Scientist: The target is the cell division protein ZapA from Granulicatella.

Its sequence is: MSQKKQRYRANIAGKTYTILGTKSHQHMHSVIKLLNEQWNELSEVAKECSNEEKAILLAINAVSLQLEKQEQLMMLEEENQQLKKNVPHHRGSKRQSIALERKEQFEKQFAEQEDLWRK

The starting minibinder is: PPEFSDDFLRPVPEDPLERRAYAEAERRAEELFEELRPHLERYGPELLGSVYQTILAALFIAANDRRRRQ

Computed backbone of the complex, before any changes:
């Protein structure tokens, strides 16, 4: 089941862009708001930086976070596989319940971040 | 340019000046990404695509902003 691409118009750093993707409008609103907040913070701290340098710094920070989160996912996947090996042939709902609870907590934390964005 | 899932967000240039800025950003993003690729391949193709699109979007925004034209 694939989602259709949507066009989203976004004001970023004072200019309007069209962005194509499969994310919800609510998700895109949160992304654009956060991006502009980070841009404004950079403009306050790095007044000597050109707009190109600020854009690259934002990209560096975004990539750094992407790598950090990917490393965390890989570690959690490895941990989950080790836990599956170390549980003797006991196939309880308890084990699935623990994994489900971890997933639900992660998703809840992510949703709360989107809801709690402020200056 | 790398071929990645259509699920990634990407900017769409809408006028001739934006198309020129986008093409410049594509060239620069491809150069930088190819230098990074060997260090990123262990993370999988989804991350590779995300990193490329992040770099491209940033360079496109910067190139558009530098023009400062009416």
């Amino acid at each position: 089941m694939s989602q259709k691409k949507q066009r989203y118009r976004a004001n970023i750093a004072g200019k309007t862009y069209t962005i194509l993707g499969t994310k919800s409008h609510q998700h895109m609103h949160s992304v654009i708001k956060l991006l502009n907040e980070q841009w404004n913070e950079l403009s306050e701290v790095a007044k000597e930086c050109s707009n190109e340098e600020k854009a690259i710094l934002l990209a560096i920070n975004a990539v750094s976070l992407q790598l950090e989160k990917q490393e965390q996912l890989m570690m959690l996947e490895e941990e989950n596989q080790q836990l599956k090996k170390n549980v003797p042939h006991h196939r309880g709902s308890k084990r699935q319940s623990i994994a489900l609870e971890r997933k639900e907590q992660f998703e809840k934390q992510f949703a709360e971040q989107e809801d709690l964005w402020r200056k | 340019p790398p071929e990645f899932s259509d699920d990634f967000l990407r900017p769409v240039p809408e006028d001739p000046l934006e198309r020129r800025a986008y093409a410049e950003a594509e060239r620069r993003a491809e150069e930088l990404f190819e230098e990074l690729r060997p260090h990123l391949e262990r993370y999988g193709p989804e991350l590779l695509g995300s990193v490329y699109q992040t770099i491209l979007a940033a360079l496109f925004i910067a190139a558009n902003d530098r023009r400062r034209r009416q």

All structures and binding outcomes here are computational predictions, and none comes from an assay.

Scientist: Is this binder improved by changing its Tyr43 to Leu?

Colleague: It appears not; predicted binding worsens. Tyr43, in the binder's first helix, lies against Leu67, Gln70, Glu71 and Met74 on a target helix and hydrogen-bonds to Glu71. Leucine has neither the ring nor the hydroxyl, which may be the cost, but the mutant cannot be placed reliably on the target.

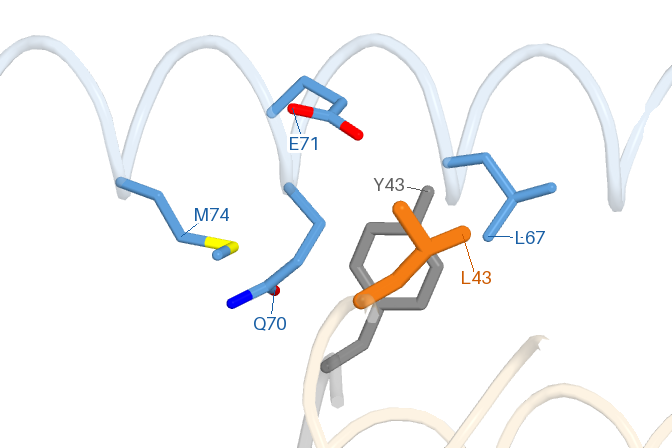
Tyr43 to Leu, overlaid on the parent's pose beside Leu67, Gln70, Glu71 and Met74, with the old side chain gray, the new one orange and target residues blue. Throughout, dashed lines are the polar contacts of just the one model drawn; the description keeps to bonds found in a majority of the models.

Scientist: Would the Ile61 to Phe mutant outcompete the parent sequence for the target?

Colleague: Yes, the predictions suggest it would. From the binder's second helix, isoleucine touches Tyr17 on a target strand. Phenylalanine keeps that contact and also reaches the target's Ile12, so the larger ring probably covers more of this hydrophobic patch. Phe61 joins the parent sequence.

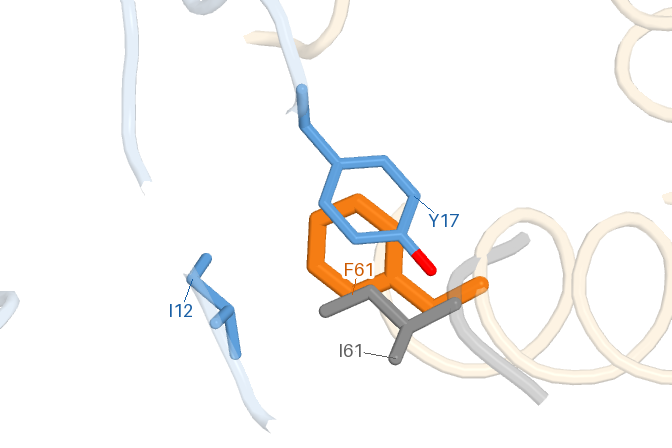
Ile61 to Phe, with the target's Ile12 and Tyr17.

Scientist: Does Ala57 to Gly compromise recognition of the target?

Colleague: No, predicted recognition is unaffected. Neither residue makes a lasting target contact from this spot in the binder's second helix. Glycine can loosen a helix, but no penalty shows here. Ala57 stays.

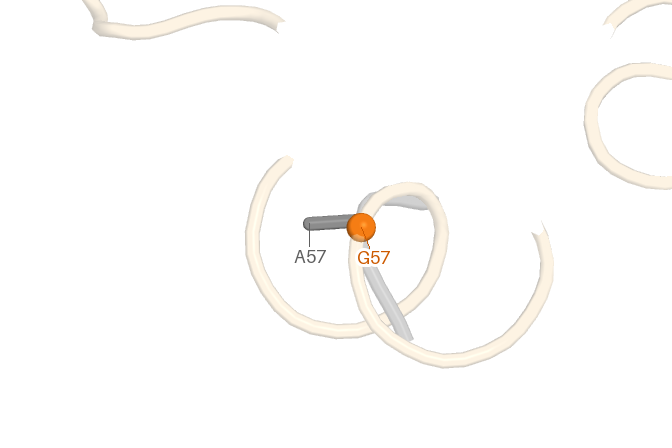
Ala57 to Gly, with no target residue near enough to draw.

Scientist: Is the Tyr43 to Phe mutant a stronger binder than the parent sequence?

Colleague: No, it is predicted to be weaker. In the parent sequence, Tyr43 has its earlier contacts plus a backbone hydrogen bond with the target's Gln70. The mutant's pose is uncertain, but only the hydroxyl is removed, which suggests that hydrogen bonding to the target's Glu71 matters.

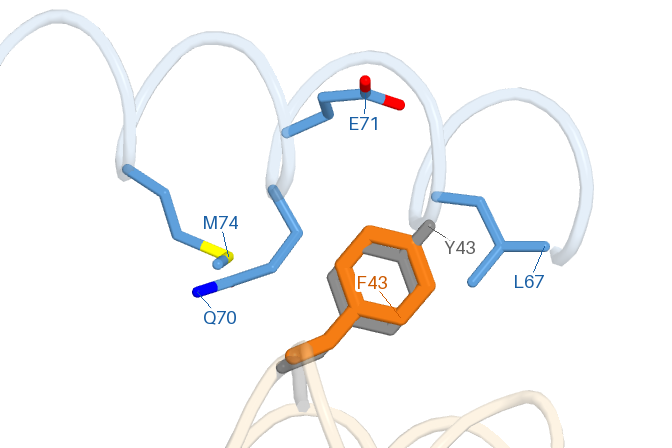
Tyr43 to Phe, with the target's Leu67, Gln70, Glu71 and Met74.

Scientist: Is the Tyr43 to Ala mutant predicted to be the better binder here?

Colleague: No, it is predicted to be far worse. No dependable pose emerges, so its contacts are unknown. A methyl group presumably can neither cover the target's Leu67 and Met74 nor offer its Glu71 a polar partner.

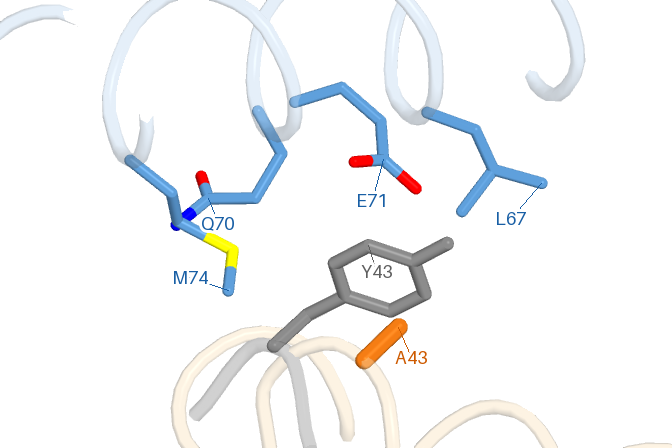
Tyr43 to Ala, overlaid on the parent's pose near the target's Leu67, Gln70, Glu71 and Met74.

Scientist: Does the binder improve with Tyr43 to Lys?

Colleague: It appears not; computed binding worsens. Lysine could in principle pair with the target's Glu71, but the mutant again has no trustworthy placement. A flexible, charged chain seems a poor substitute for a flat ring with a polar tip. Tyr43 remains.

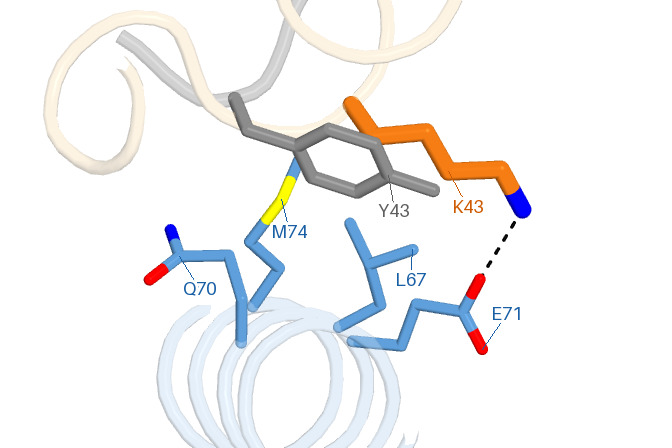
Tyr43 to Lys, with the target's Leu67, Gln70, Glu71 and Met74.

Scientist: Would the Arg69 to Leu mutant win out over the parent sequence?

Colleague: No, it would be expected to lose. Arg69, at the end of the binder's second helix, only grazes the target's Asn51, and leucine finds no regular partner. The binder's neighboring Arg68 also loses contact with the target's Lys15. The effect may therefore be indirect, though these small changes leave it largely unexplained. Arg69 is kept.

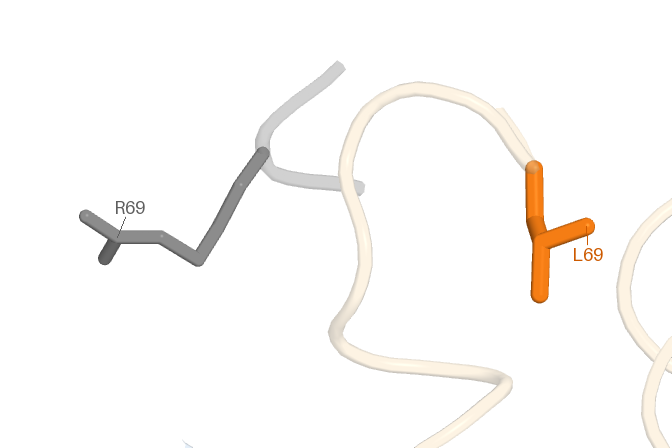
Arg69 to Leu, with the old binder overlaid on the new pose and no target residue close enough to show.

Scientist: Does Pro11 to Phe compromise recognition of the target?

Colleague: No, predicted recognition improves greatly. Pro11 sits in the binder's opening loop and just brushes the target's Thr18 and Ile19. Phenylalanine settles against Ile12, Tyr17 and Ile19 on the target's strands. It likely buries hydrophobic surface that proline leaves uncovered, in the same patch that the binder's Phe61 reaches. The parent sequence now carries both phenylalanines.

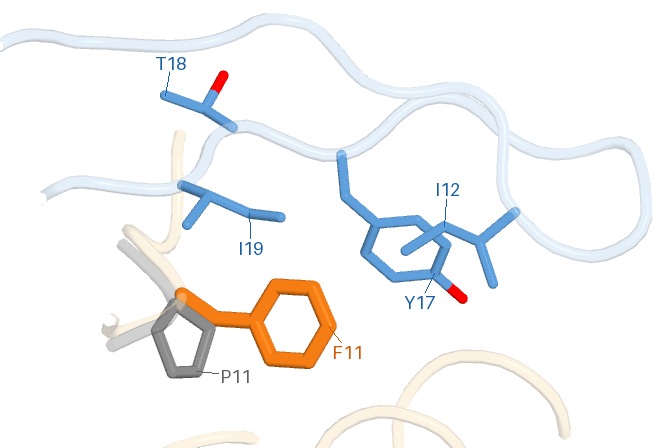
Pro11 to Phe, with the target's Ile12, Tyr17, Thr18 and Ile19.

Scientist: Is the Asp6 to Asn mutant a stronger binder than the parent sequence?

Colleague: No, the two are modelled as equivalent. Asp6, in the same binder loop, forms a salt bridge with the target's Lys5. Neutral asparagine still touches that lysine but gives up the charge pairing, which apparently contributes little. Asp6 stays.

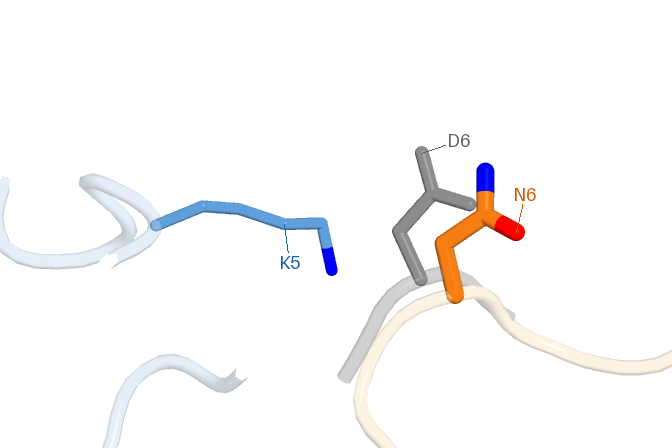
Asp6 to Asn, with the target's Lys5.

Scientist: Is the Leu47 to Tyr mutant predicted to be the better binder?

Colleague: No, it is predicted to be much worse. Leu47, in the binder's second helix, nestles against the target's Gln66, Leu67 and Gln70. Tyrosine leaves Gln70 and hydrogen-bonds to the target backbone at Val63 and Leu67. Meanwhile, the binder's Leu40, Arg42 and Thr54 lose their links to the target's Leu67, Glu71 and Gln66, respectively. The bulky ring probably unsettles the fit between the helices, outweighing its new bonds.

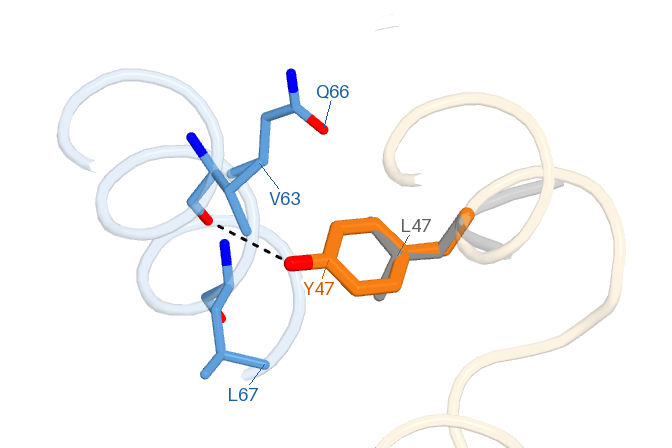
Leu47 to Tyr, with the old binder overlaid on the new pose beside the target's Val63, Gln66 and Leu67.

Scientist: Is the binder improved by Leu47 to Ala?

Colleague: It appears not; predicted binding worsens sharply. Of leucine's target partners, alanine retains only Gln70. The binder's Tyr43 also loses its packing and hydrogen bond with the target's Glu71, and its Thr54 no longer bonds to the target's Gln66. Alanine may be too small to support the surrounding interface, so the parent sequence keeps Leu47.

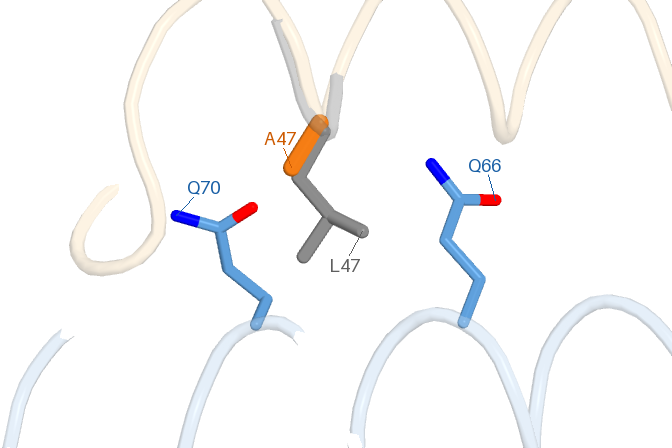
Leu47 to Ala, with the old binder overlaid on the new pose beside the target's Gln66 and Gln70.

Scientist: Would the Arg28 to Met mutant outcompete the parent sequence?

Colleague: Plausibly not; they look evenly matched in the predictions. Arg28, in the binder's first helix, makes a salt bridge with the target's Glu52, whereas uncharged methionine has no persistent target contact. The binder's Leu40 also slips off the target's Leu67. Neither interaction seems essential, and Arg28 stays.

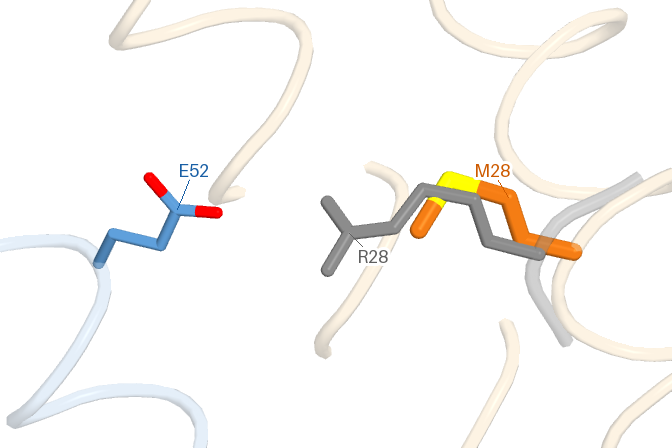
Arg28 to Met, with the target's Glu52.

Scientist: Does Asn64 to Asp compromise recognition of the target?

Colleague: No, computed recognition improves. Asn64, in the binder's second helix, hardly reaches the target's Tyr17. Aspartate hydrogen-bonds to that tyrosine and forms a salt bridge with the target's Lys15. The side chains are similar in size, so the gain probably comes from placing a negative charge where both partners can use it. Asp64 enters the parent sequence.

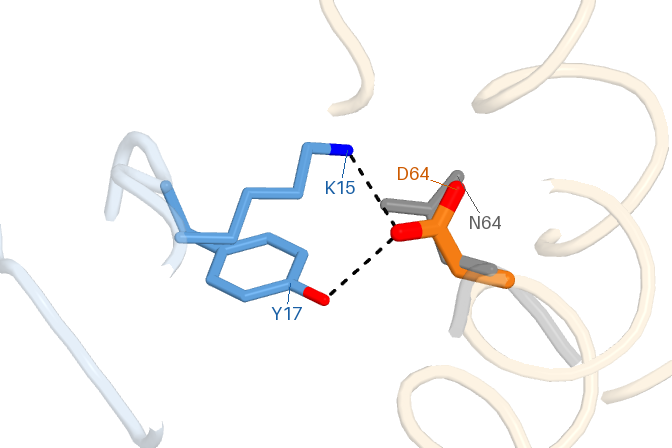
Asn64 to Asp, with the target's Lys15 and Tyr17.

Scientist: Is the Val51 to Leu mutant a stronger binder than the parent sequence?

Colleague: No, it is predicted to be far weaker. Val51, in the binder's second helix, rests on the target's Val63, and leucine touches the target's Gln66 as well. Elsewhere, the binder's Asp6 and Tyr43 lose backbone hydrogen bonds with the target's Lys5 and Gln70, and its Arg28 loses the salt bridge to Glu52. I infer that the longer side chain crowds a snug site and shifts the binder. Val51 is retained.

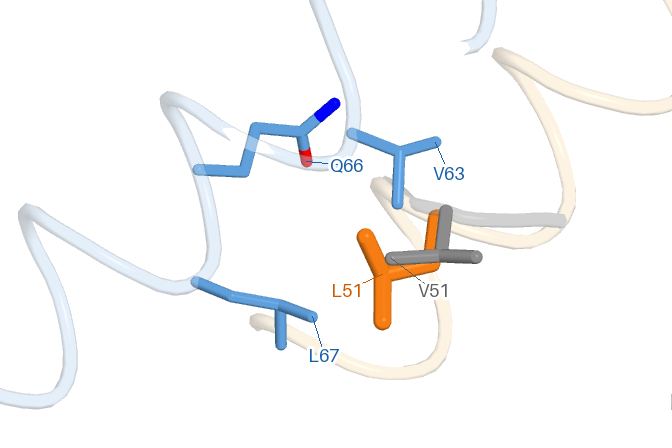
Val51 to Leu, with the target's Val63, Gln66 and Leu67.

Scientist: Is the Leu47 to Val mutant predicted to be the better binder here?

Colleague: No, it is predicted to be comparable. Like alanine, valine touches only the target's Gln70 and costs the binder's Thr54 its bond to Gln66, so those losses alone cannot explain alanine's result. The binder's Tyr43 loses its backbone bond with Gln70 but this time keeps its hold on the target's Glu71. A medium-sized, branched side chain may be enough to support that arrangement. Leu47 stays.

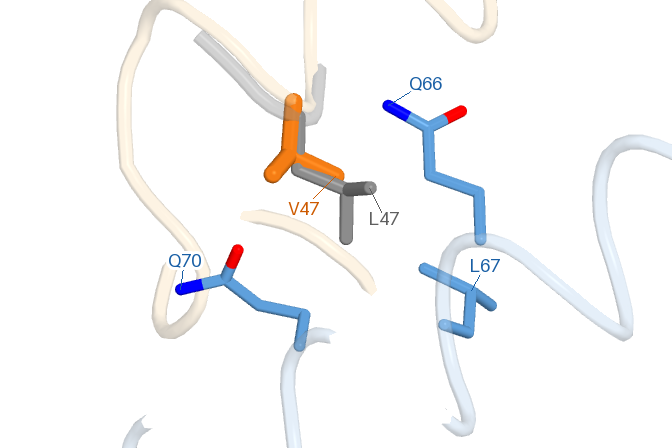
Leu47 to Val, with the target's Gln66, Leu67 and Gln70.

Scientist: Is this binder improved by Tyr43 to His?

Colleague: It appears not; modelled binding is much worse. Histidine touches the target's Leu67 but loses Gln70, Glu71 and Met74. The binder's Arg42 also loses its salt bridge to Glu71, and its Asp6 the backbone bond to the target's Lys5. Although aromatic and polar, histidine probably lacks tyrosine's reach, and Tyr43 remains.

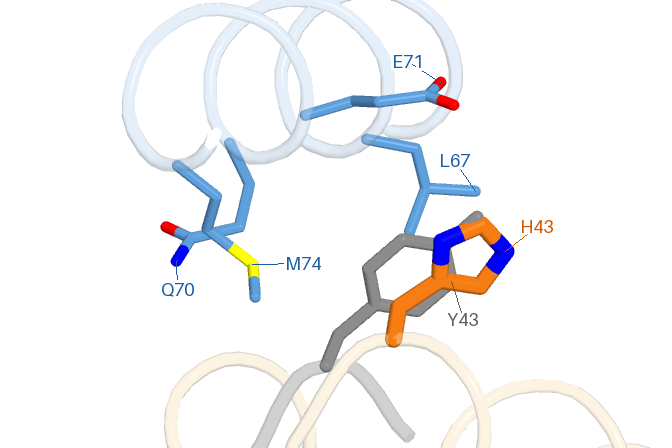
Tyr43 to His, with the target's Leu67, Gln70, Glu71 and Met74.

Scientist: Would the Leu32 to Ile mutant beat the parent sequence to the target?

Colleague: Plausibly not; their predicted binding is about level. This position in the binder's first helix has no sustained target contact with either of these similar side chains. The backbone bond between the binder's Asp6 and the target's Lys5 disappears, without evident cost. Leu32 is kept.

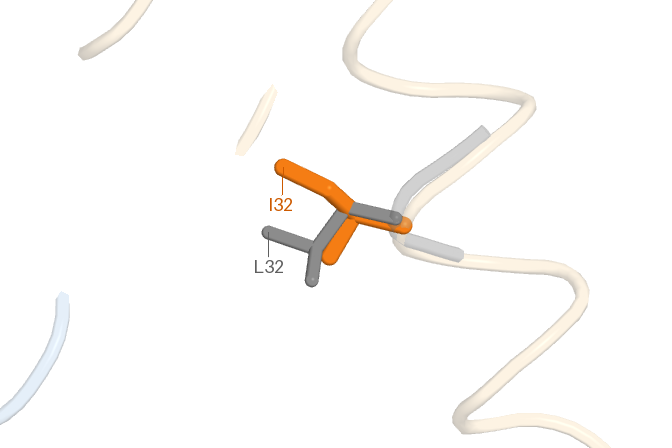
Leu32 to Ile, with no target residue near enough to appear.

Scientist: Does Asp7 to Tyr compromise recognition of the target?

Colleague: No, recognition is expected to be unaffected. In the binder's opening loop, aspartate skims the target's Thr22, and tyrosine skims its Lys23 instead. The binder's Asp6 again loses its backbone bond to the target's Lys5. The ring seems to find little to bury itself against, so Asp7 stays.

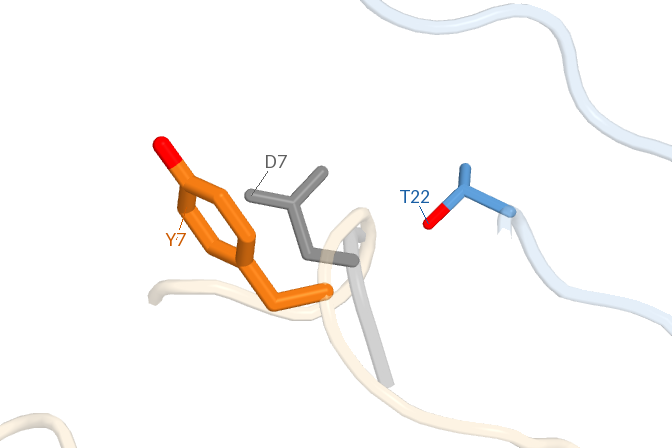
Asp7 to Tyr, with the target's Thr22.

Scientist: Which design comes out best overall?

Colleague: The one combining Ile61 to Phe, Pro11 to Phe and Asn64 to Asp. It is predicted to bind far better than the starting design, with a confidently modelled interface.

Its sequence is: PPEFSDDFLRFVPEDPLERRAYAEAERRAEELFEELRPHLERYGPELLGSVYQTILAALFFAADDRRRRQ

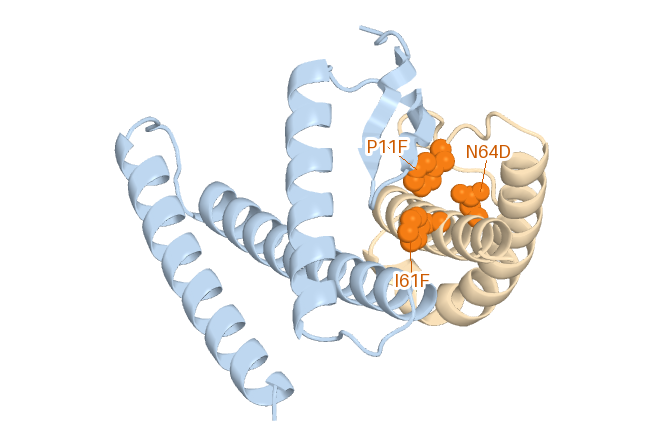
The final complex, with the target pale blue, the binder pale orange and the side chains that differ from the start as orange spheres.

Scientist: So what does this target want from a binder?

Colleague: Around the target's strands, the predictions favor aromatic side chains at binder positions 11 and 61. In the final model, Phe11 covers the target's Ile12, Tyr17 and Ile19, while Phe61 meets its Ala13, Tyr17, Trp39 and Ala55. They also favor an acidic residue at 64, facing the target's Lys15 and Tyr17. Alongside, the binder's Arg10 and Val12 pair backbone to backbone with the target's Leu20 and Thr18, though no mutant tests them.

Along the target's helix from Val63 to Met74, the predictions favor preserving a close fit: tyrosine, with both ring and hydroxyl, at binder position 43, leucine or valine at 47, and compact valine at 51. They argue against every replacement tried for Tyr43, against alanine or tyrosine at 47, against leucine at 51 and, for less clear reasons, against leucine at 69. The salt bridges from binder positions 6 and 28 look individually dispensable, and the changes at 7, 32 and 57 offer no predicted gain.